# Designing a minibinder for a MerR-type helix-turn-helix protein

The target is an HTH merR-type domain-containing protein from a Bacteroidota bacterium; the sequence may represent just one domain. The site lies along a helix near its C-terminus and takes in neighbouring helices and loops.

Target sequence: MPSTKRYYTLSEIATLLHVPEYQARRWVRLFLALPPRKMYRIPAESLPLLQKVRTGVYVHRLRGQELRAFVEGKANLPTAVDYPTLLRTLLAEIEACLKELGDPPLKEP

Starting binder, 67 residues: HLSKREKHKIVAEILETIVIKAFMVIRKVKRLSKAGKLKKAKRMARRMKRVLRRALRGGRRFLAANQ

Folding the sequences together gives this model.
């Protein structure tokens, strides 16, 4: 079970969310209404909100007002995420990266 | 009932995590490529490719079966 800390740093939030720290900082500023700080103390209660932001950004590919509407519960998205299509898209992107890197077929001659 | 629902929720959370990690890995691979660290970029991309292929096979069957 994860720790029940009362507050997290940006670094800890970034680790928990699996995102870069600059992304976590942006979301904290945009969605938690905290003033800019060198050292944030982010309430643990904010983690579900930040997780919802993450889902909107990466799974639903939302930005700006559409993202805010989703996070605030005002948007009715197609509720079923088409994971097969999304996974195939990401697989194709990874394969394109390997092709650009000149990666030979490894398994069979 | 609750066991089946719990399994579906766990699978969905795993797939969401994989999707998010894939976006981050793709960005890292591109950054490593620009930095000339091609062996590291290739290794990271190959690992993510395997994860995505397994997730596509397993996730597709499970979610389709629970429609």
């Amino acid at each position: 079970m994860p720790s029940t800390k009362r507050y997290y740093t940006l670094s800890e939030i970034a680790t928990l969310l699996h995102v870069p720290e600059y992304q976590a900082r942006r979301w904290v500023r945009l969605f938690l209404a905290l003033p800019p700080r060198k050292m944030y103390r982010i309430p643990a209660e904010s983690l579900p909100l930040l997780q919802k932001v993450r889902t909107g950004v990466y799974v639903h590919r939302l930005r700006g007002q559409e993202l805010r509407a989703f996070v605030e519960g005002k948007a009715n998205l197609p509720t079923a995420v088409d994971y097969p299509t999304l996974l195939r898209t990401l697989l194709a992107e990874i394969e394109a990266c390997l092709k650009e890197l000149g990666d030979p077929p490894l398994k069979e001659p | 009932h609750l066991s089946k629902r719990e399994k579906h929720k766990i699978v969905a959370e795993i797939l969401e995590t994989i999707v998010i990690k894939a976006f981050m890995v793709i960005r890292k691979v591109k950054r490593l490529s620009k930095a000339g660290k091609l062996k590291k970029a290739k290794r990271m991309a190959r690992r993510m490719k395997r994860v995505l292929r397994r997730a596509l096979r397993g996730g597709r069957r499970f979610l389709a079966a629970n429609q």

The binder meets the site with two helices. Each variant is made from the best design so far, called the current lead, and compared with it. All structures and binding effects here come from computation, and none has been measured in a laboratory.

## Along the binder's first helix

What do E16->D and V29->L do together? Binder E16 hydrogen-bonds to target T55 and rests on T55 and V59, while binder V29 touches target C97.

Result: Predicted binding is essentially unchanged, and the starting design remains the current lead. D16 gives up T55, keeps V59 and hydrogen-bonds to target Y83; L29 still touches C97. Gains and losses may cancel.

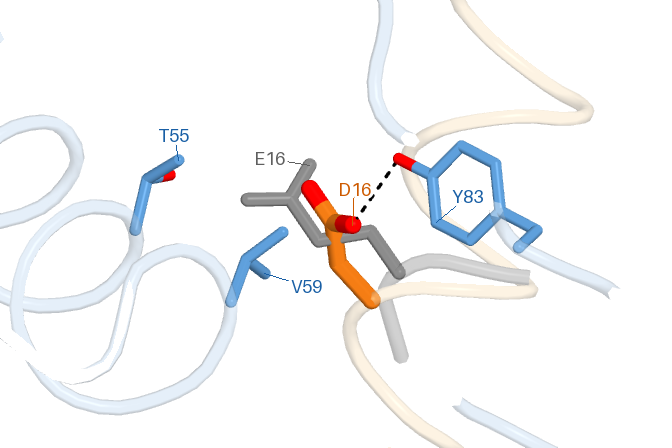
E16->D with target T55, V59 and Y83; in the close-ups, the old side chain is gray, the new one orange and target residues blue. These views use one predicted model apiece and draw its polar contacts as dashes; the text follows the consensus of the predictions, so the two can differ.

How does K30->L fare, where the binder's lysine lies against target C97?

Result: The model finds no appreciable difference, and K30 stays. Leucine only grazes C97, which suggests that this contact contributes little.

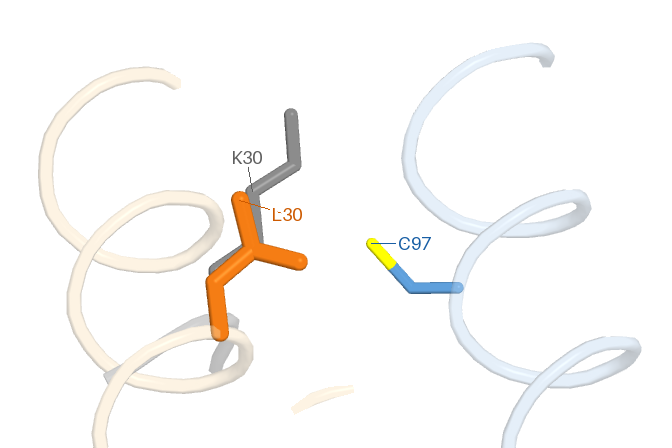
K30->L with target C97.

What follows from F23->R? The binder's phenylalanine sits against target Y58, R61 and L90.

Result: This replacement is predicted to strengthen binding, and the variant becomes the current lead. Arginine keeps all three contacts and adds a hydrogen bond to the Y58 backbone. Its long stem probably stands in for the ring, while the new bond seems to outweigh the positive charge of nearby R61.

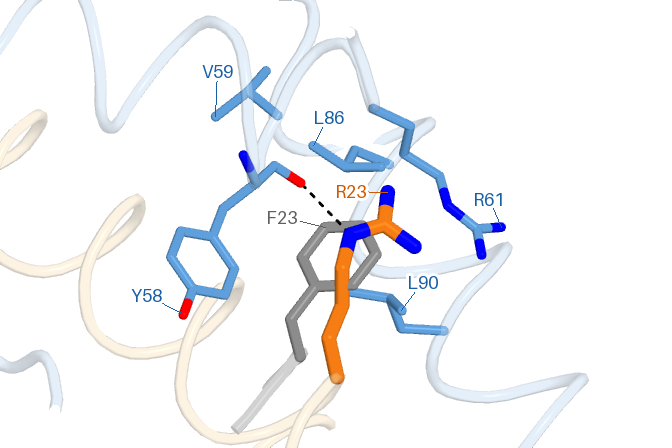
F23->R with target Y58, V59, R61, L86 and L90.

## Across the two-helix face

What is the effect of E13->Q with L52->K? Binder E13 forms a salt bridge with target R54, and binder L52 rests on target L90 and L91.

Result: Predicted binding is reduced, so neither is kept. Q13 has no lasting contact; K52 keeps L91 and pairs with target E95 but leaves L90. Losing the R54 bridge or putting charge on a hydrophobic patch could each be responsible.

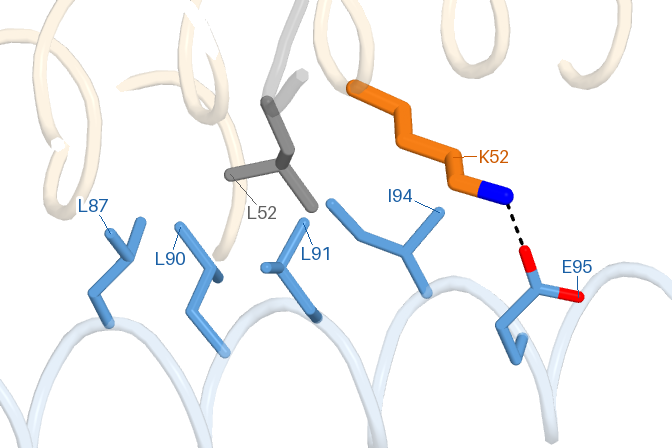
L52->K with target L87, L90, L91, I94 and E95.

What about I20->Y, where the binder's isoleucine nestles against target R54 and Y58?

Result: Tyrosine is expected to hurt, and I20 stays. It retains both neighbours, reaches target H18 and hydrogen-bonds to the backbone of target L17. These added contacts do not explain the decline, though the ring may fit less comfortably.

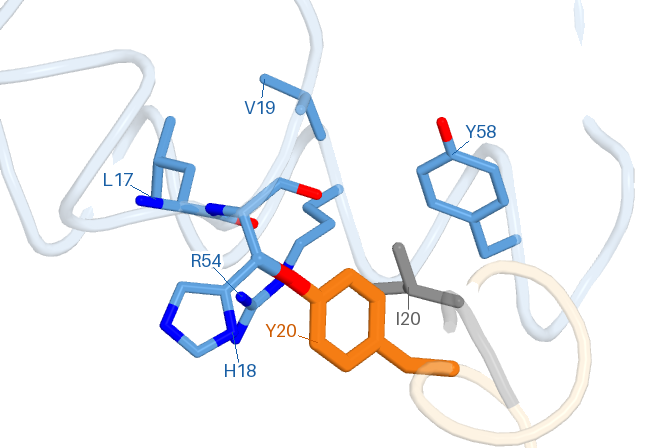
I20->Y with target L17, H18, V19, R54 and Y58.

How do A41->D and M48->I behave together? In the binder's second helix, A41 touches target L101 and M48 touches target I94.

Result: The variant is much less likely to bind, by the model, and is dropped. No reliable bound arrangement emerges. A charge beside L101 or a β-branched residue beside I94 might disrupt the fit, but their effects cannot be separated.

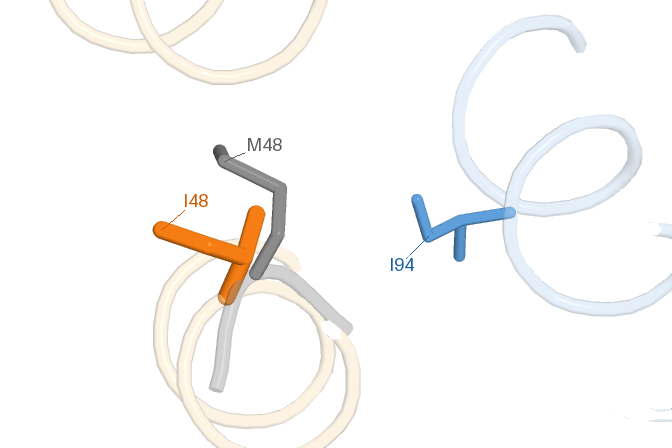
M48->I with target I94, the variant laid onto the earlier design's pose.

What happens with I20->K, at the binder position touching target R54 and Y58?

Result: Lysine is expected to reduce affinity sharply, and the current lead stands. K20 finds no steady partner, the binder shifts, and binder E16 loses target T55 and V59. Repulsion from R54 and lost hydrophobic packing are plausible causes.

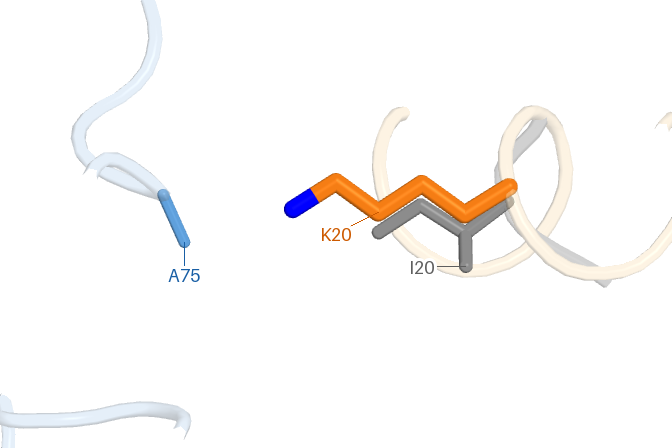
I20->K with target A75, the old binder laid onto the new pose.

What comes of A41->Q with K49->E? Binder A41 meets target L101, and binder K49 lies along target L91, I94 and E95.

Result: The pair is predicted to weaken binding and is set aside. The binder docks differently, with Q41 brushing target P104 and E49 on target L98 and L101. Repulsion between E49 and E95, or extra bulk at binder position 41, may drive the move.

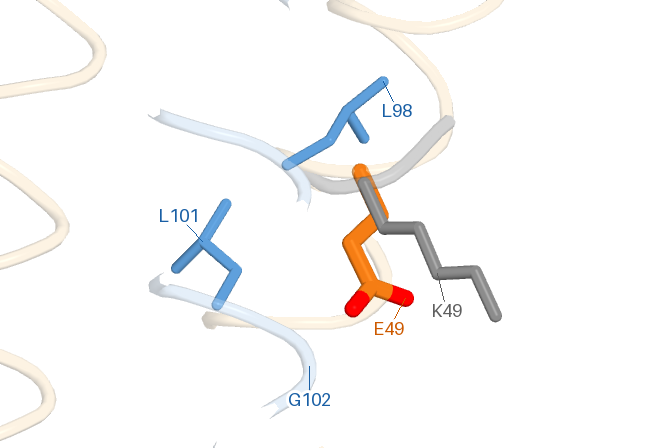
K49->E with target L98, L101 and G102, the old binder laid onto the new pose.

How does the binder respond to I18->L and A41->W? Its I18 only skims target L87, while its A41 contacts target L101.

Result: Predicted binding is reduced, and both are discarded. In a different docking arrangement, L18 grazes target I94 and W41 holds no steady contact. Tryptophan may be too large for alanine's space, although the leucine could also contribute.

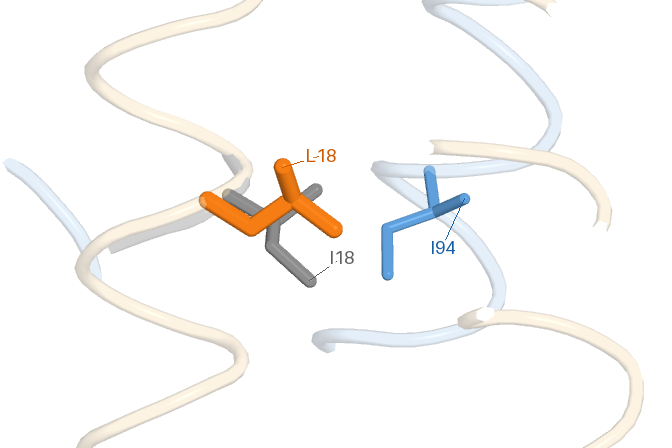
I18->L with target I94, the old binder laid onto the new pose.

## Around target R54 and Y58

What does R23->P do? The binder's arginine contacts target Y58, R61 and L90 and hydrogen-bonds to the Y58 backbone.

Result: Proline is expected to hurt and is not adopted. It touches Y58 and L90 but loses R61 and the hydrogen bond. Lacking a backbone NH, it may also distort the helix.

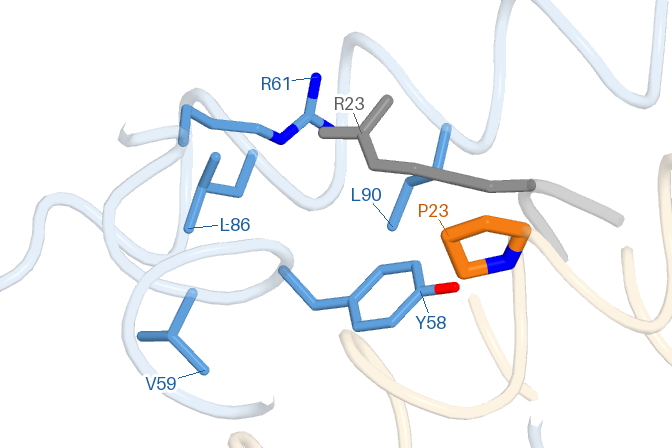
R23->P with target Y58, V59, R61, L86 and L90.

What about E13->L, at the binder's salt bridge with target R54?

Result: By the model, the variant is less likely to bind, so E13 stays. Leucine makes no sustained contact. This lone replacement suggests that the charge pair matters, consistent with the variant containing E13->Q.

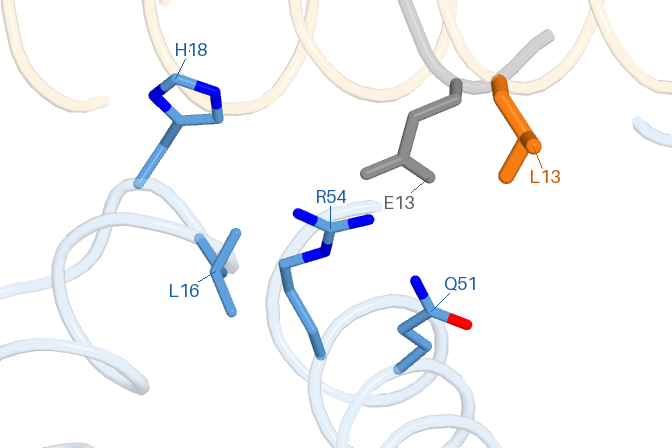
E13->L with target L16, H18, Q51 and R54.

How does R23->S compare? Binder R23 spans target Y58, R61 and L90, bonding to the Y58 backbone.

Result: Serine is predicted to weaken binding, and R23 is retained. Only contact with Y58 survives, without the hydrogen bond. Although polar, serine is probably too short to do arginine's job.

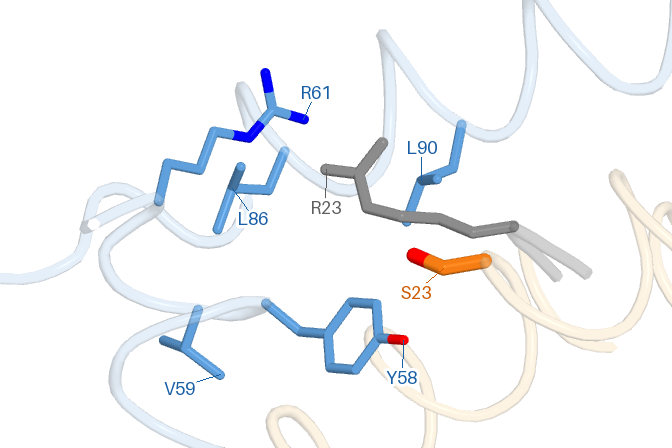
R23->S with target Y58, V59, R61, L86 and L90.

What is the effect of E16->Q? In the current lead, binder E16 forms a salt bridge with target R54, hydrogen-bonds to T55 and touches T55 and V59.

Result: The replacement is expected to reduce affinity and is left behind. Glutamine preserves the T55 and V59 interactions and adds target Y83, but loses the bridge. Charge seems to be the important difference, which fits the earlier tolerance of aspartate alongside V29->L.

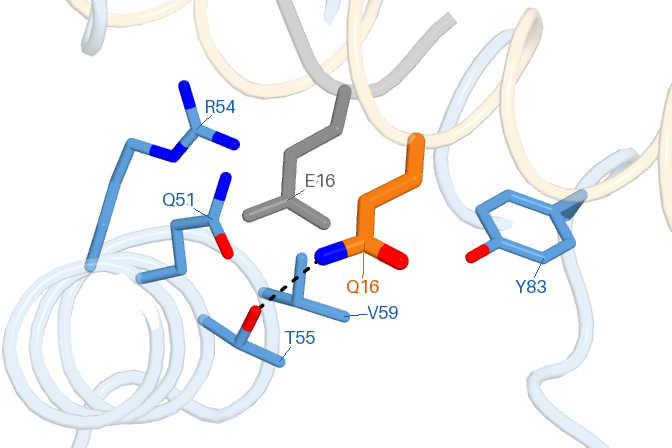
E16->Q with target Q51, R54, T55, V59 and Y83.

## From target L90 to L101 and nearby loops

What follows from A22->Y with A41->L? These binder alanines face target L90 and L101, respectively.

Result: Predicted binding is greatly reduced, and both alanines stay. The model cannot place this binder with confidence. Either larger side chain might hold the helices away from the target.

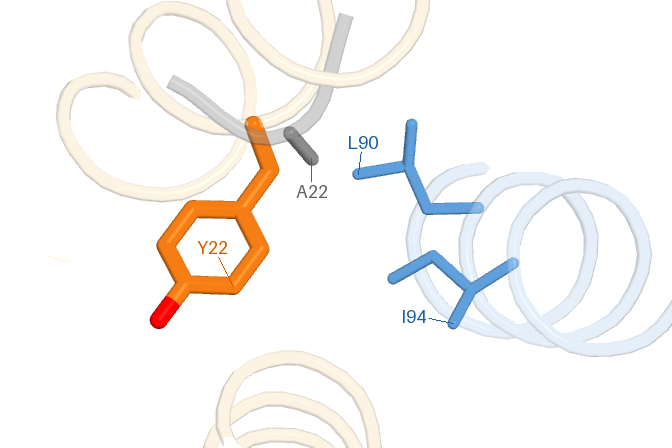
A22->Y with target L90 and I94.

How does V29->I fare, where the binder's valine touches target C97?

Result: Predicted binding is about the same, and V29 stays. Isoleucine keeps the C97 contact, as leucine did, so this position appears to tolerate modestly larger aliphatic residues.

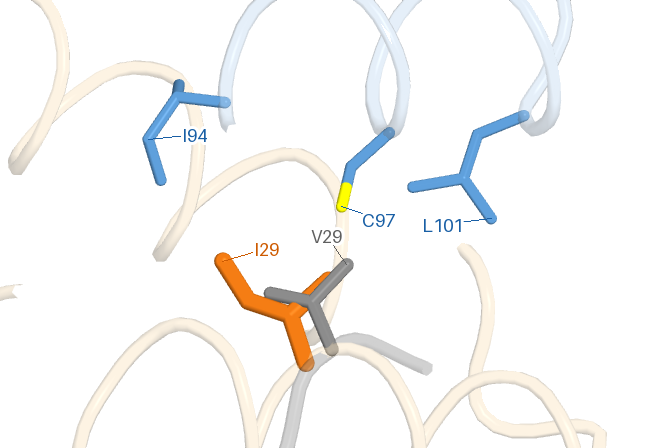
V29->I with target I94, C97 and L101.

What do R23->Y and R53->S do together? Binder R23 bonds to the backbone of target Y58 and touches Y58, R61 and L90; binder R53 lies on target L91.

Result: The combination is expected to hurt and is not carried forward. Y23 keeps Y58 and L90 but loses R61 and the hydrogen bond, while S53 scarcely reaches L91. Either loss could account for the outcome.

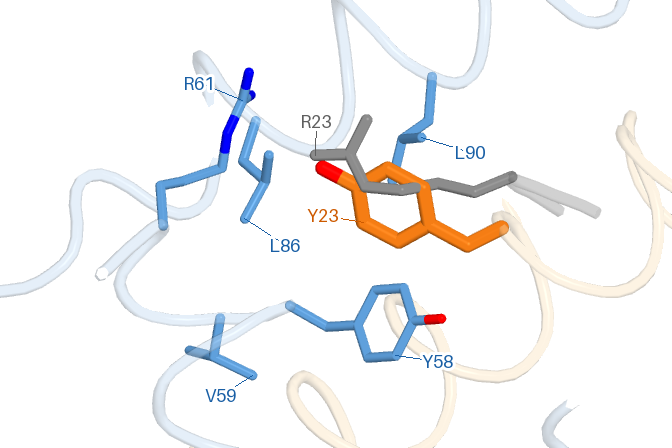
R23->Y with target Y58, V59, R61, L86 and L90.

What comes of K42->E with A45->K? Binder K42 rests on target L101, and binder A45 on target I94 and L98.

Result: This variant is less likely to bind, by the model, and the current lead stands. The binder sits differently, with E42 lacking a steady partner and K45 on L101. Glutamate may be unwelcome near target D103, or lysine may not fit alanine's hydrophobic space.

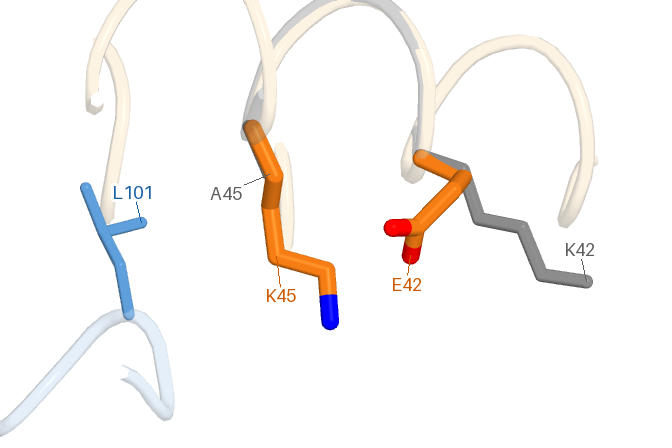
A45->K and K42->E with target L101, the old binder laid onto the new pose.

How do T17->I and K42->R behave together? Binder T17 touches target H18, and binder K42 touches target L101.

Result: The pair is expected to enhance affinity, and both enter the current lead. I17 stays on H18, while R42 keeps L101, hydrogen-bonds to its backbone and reaches target D103. Better hydrophobic packing or arginine's extra interactions may explain the gain; neither replacement is tested alone.

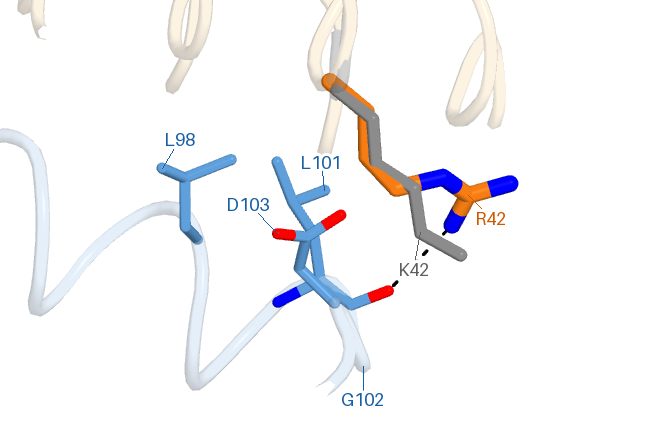
K42->R with target L98, L101, G102 and D103.

## What the target wants from a binder

The best design overall carries T17->I, F23->R and K42->R. Its predicted binding is greatly improved over the start, and its interface is modelled with confidence.

Final binder: HLSKREKHKIVAEILEIIVIKARMVIRKVKRLSKAGKLKKARRMARRMKRVLRRALRGGRRFLAANQ

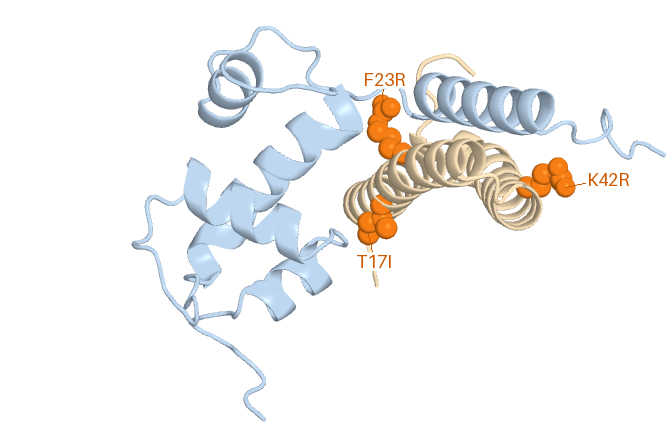
The final complex, with the target pale blue, the binder pale orange and side chains that differ from the start as orange spheres.

The predictions favor a closely fitted hydrophobic centre bordered by specific polar contacts. Binder L15, V19, I26, M48, L52 and L56 cover the target helix from Y83 to I94. Alanines at binder positions 22, 41 and 45 seem worth keeping: every variant enlarging them fares worse, though each also carries another replacement.

Near target R54, the model favors acidic side chains at binder positions 13 and 16, with isoleucine rather than tyrosine or lysine at 20. Binder position 23 does best with arginine, which both packs and bonds to the backbone of target Y58. Toward target E95 and D103, the favored design presents basic residues at binder positions 42, 46, 49 and 53. Binder I17 and R42 are supported as a pair, while positions 29 and 30 appear tolerant.

The predictions argue against neutralizing the acids near target R54, placing acids opposite target E95 or D103, shortening binder R23, and crowding the hydrophobic face with bulk or charge.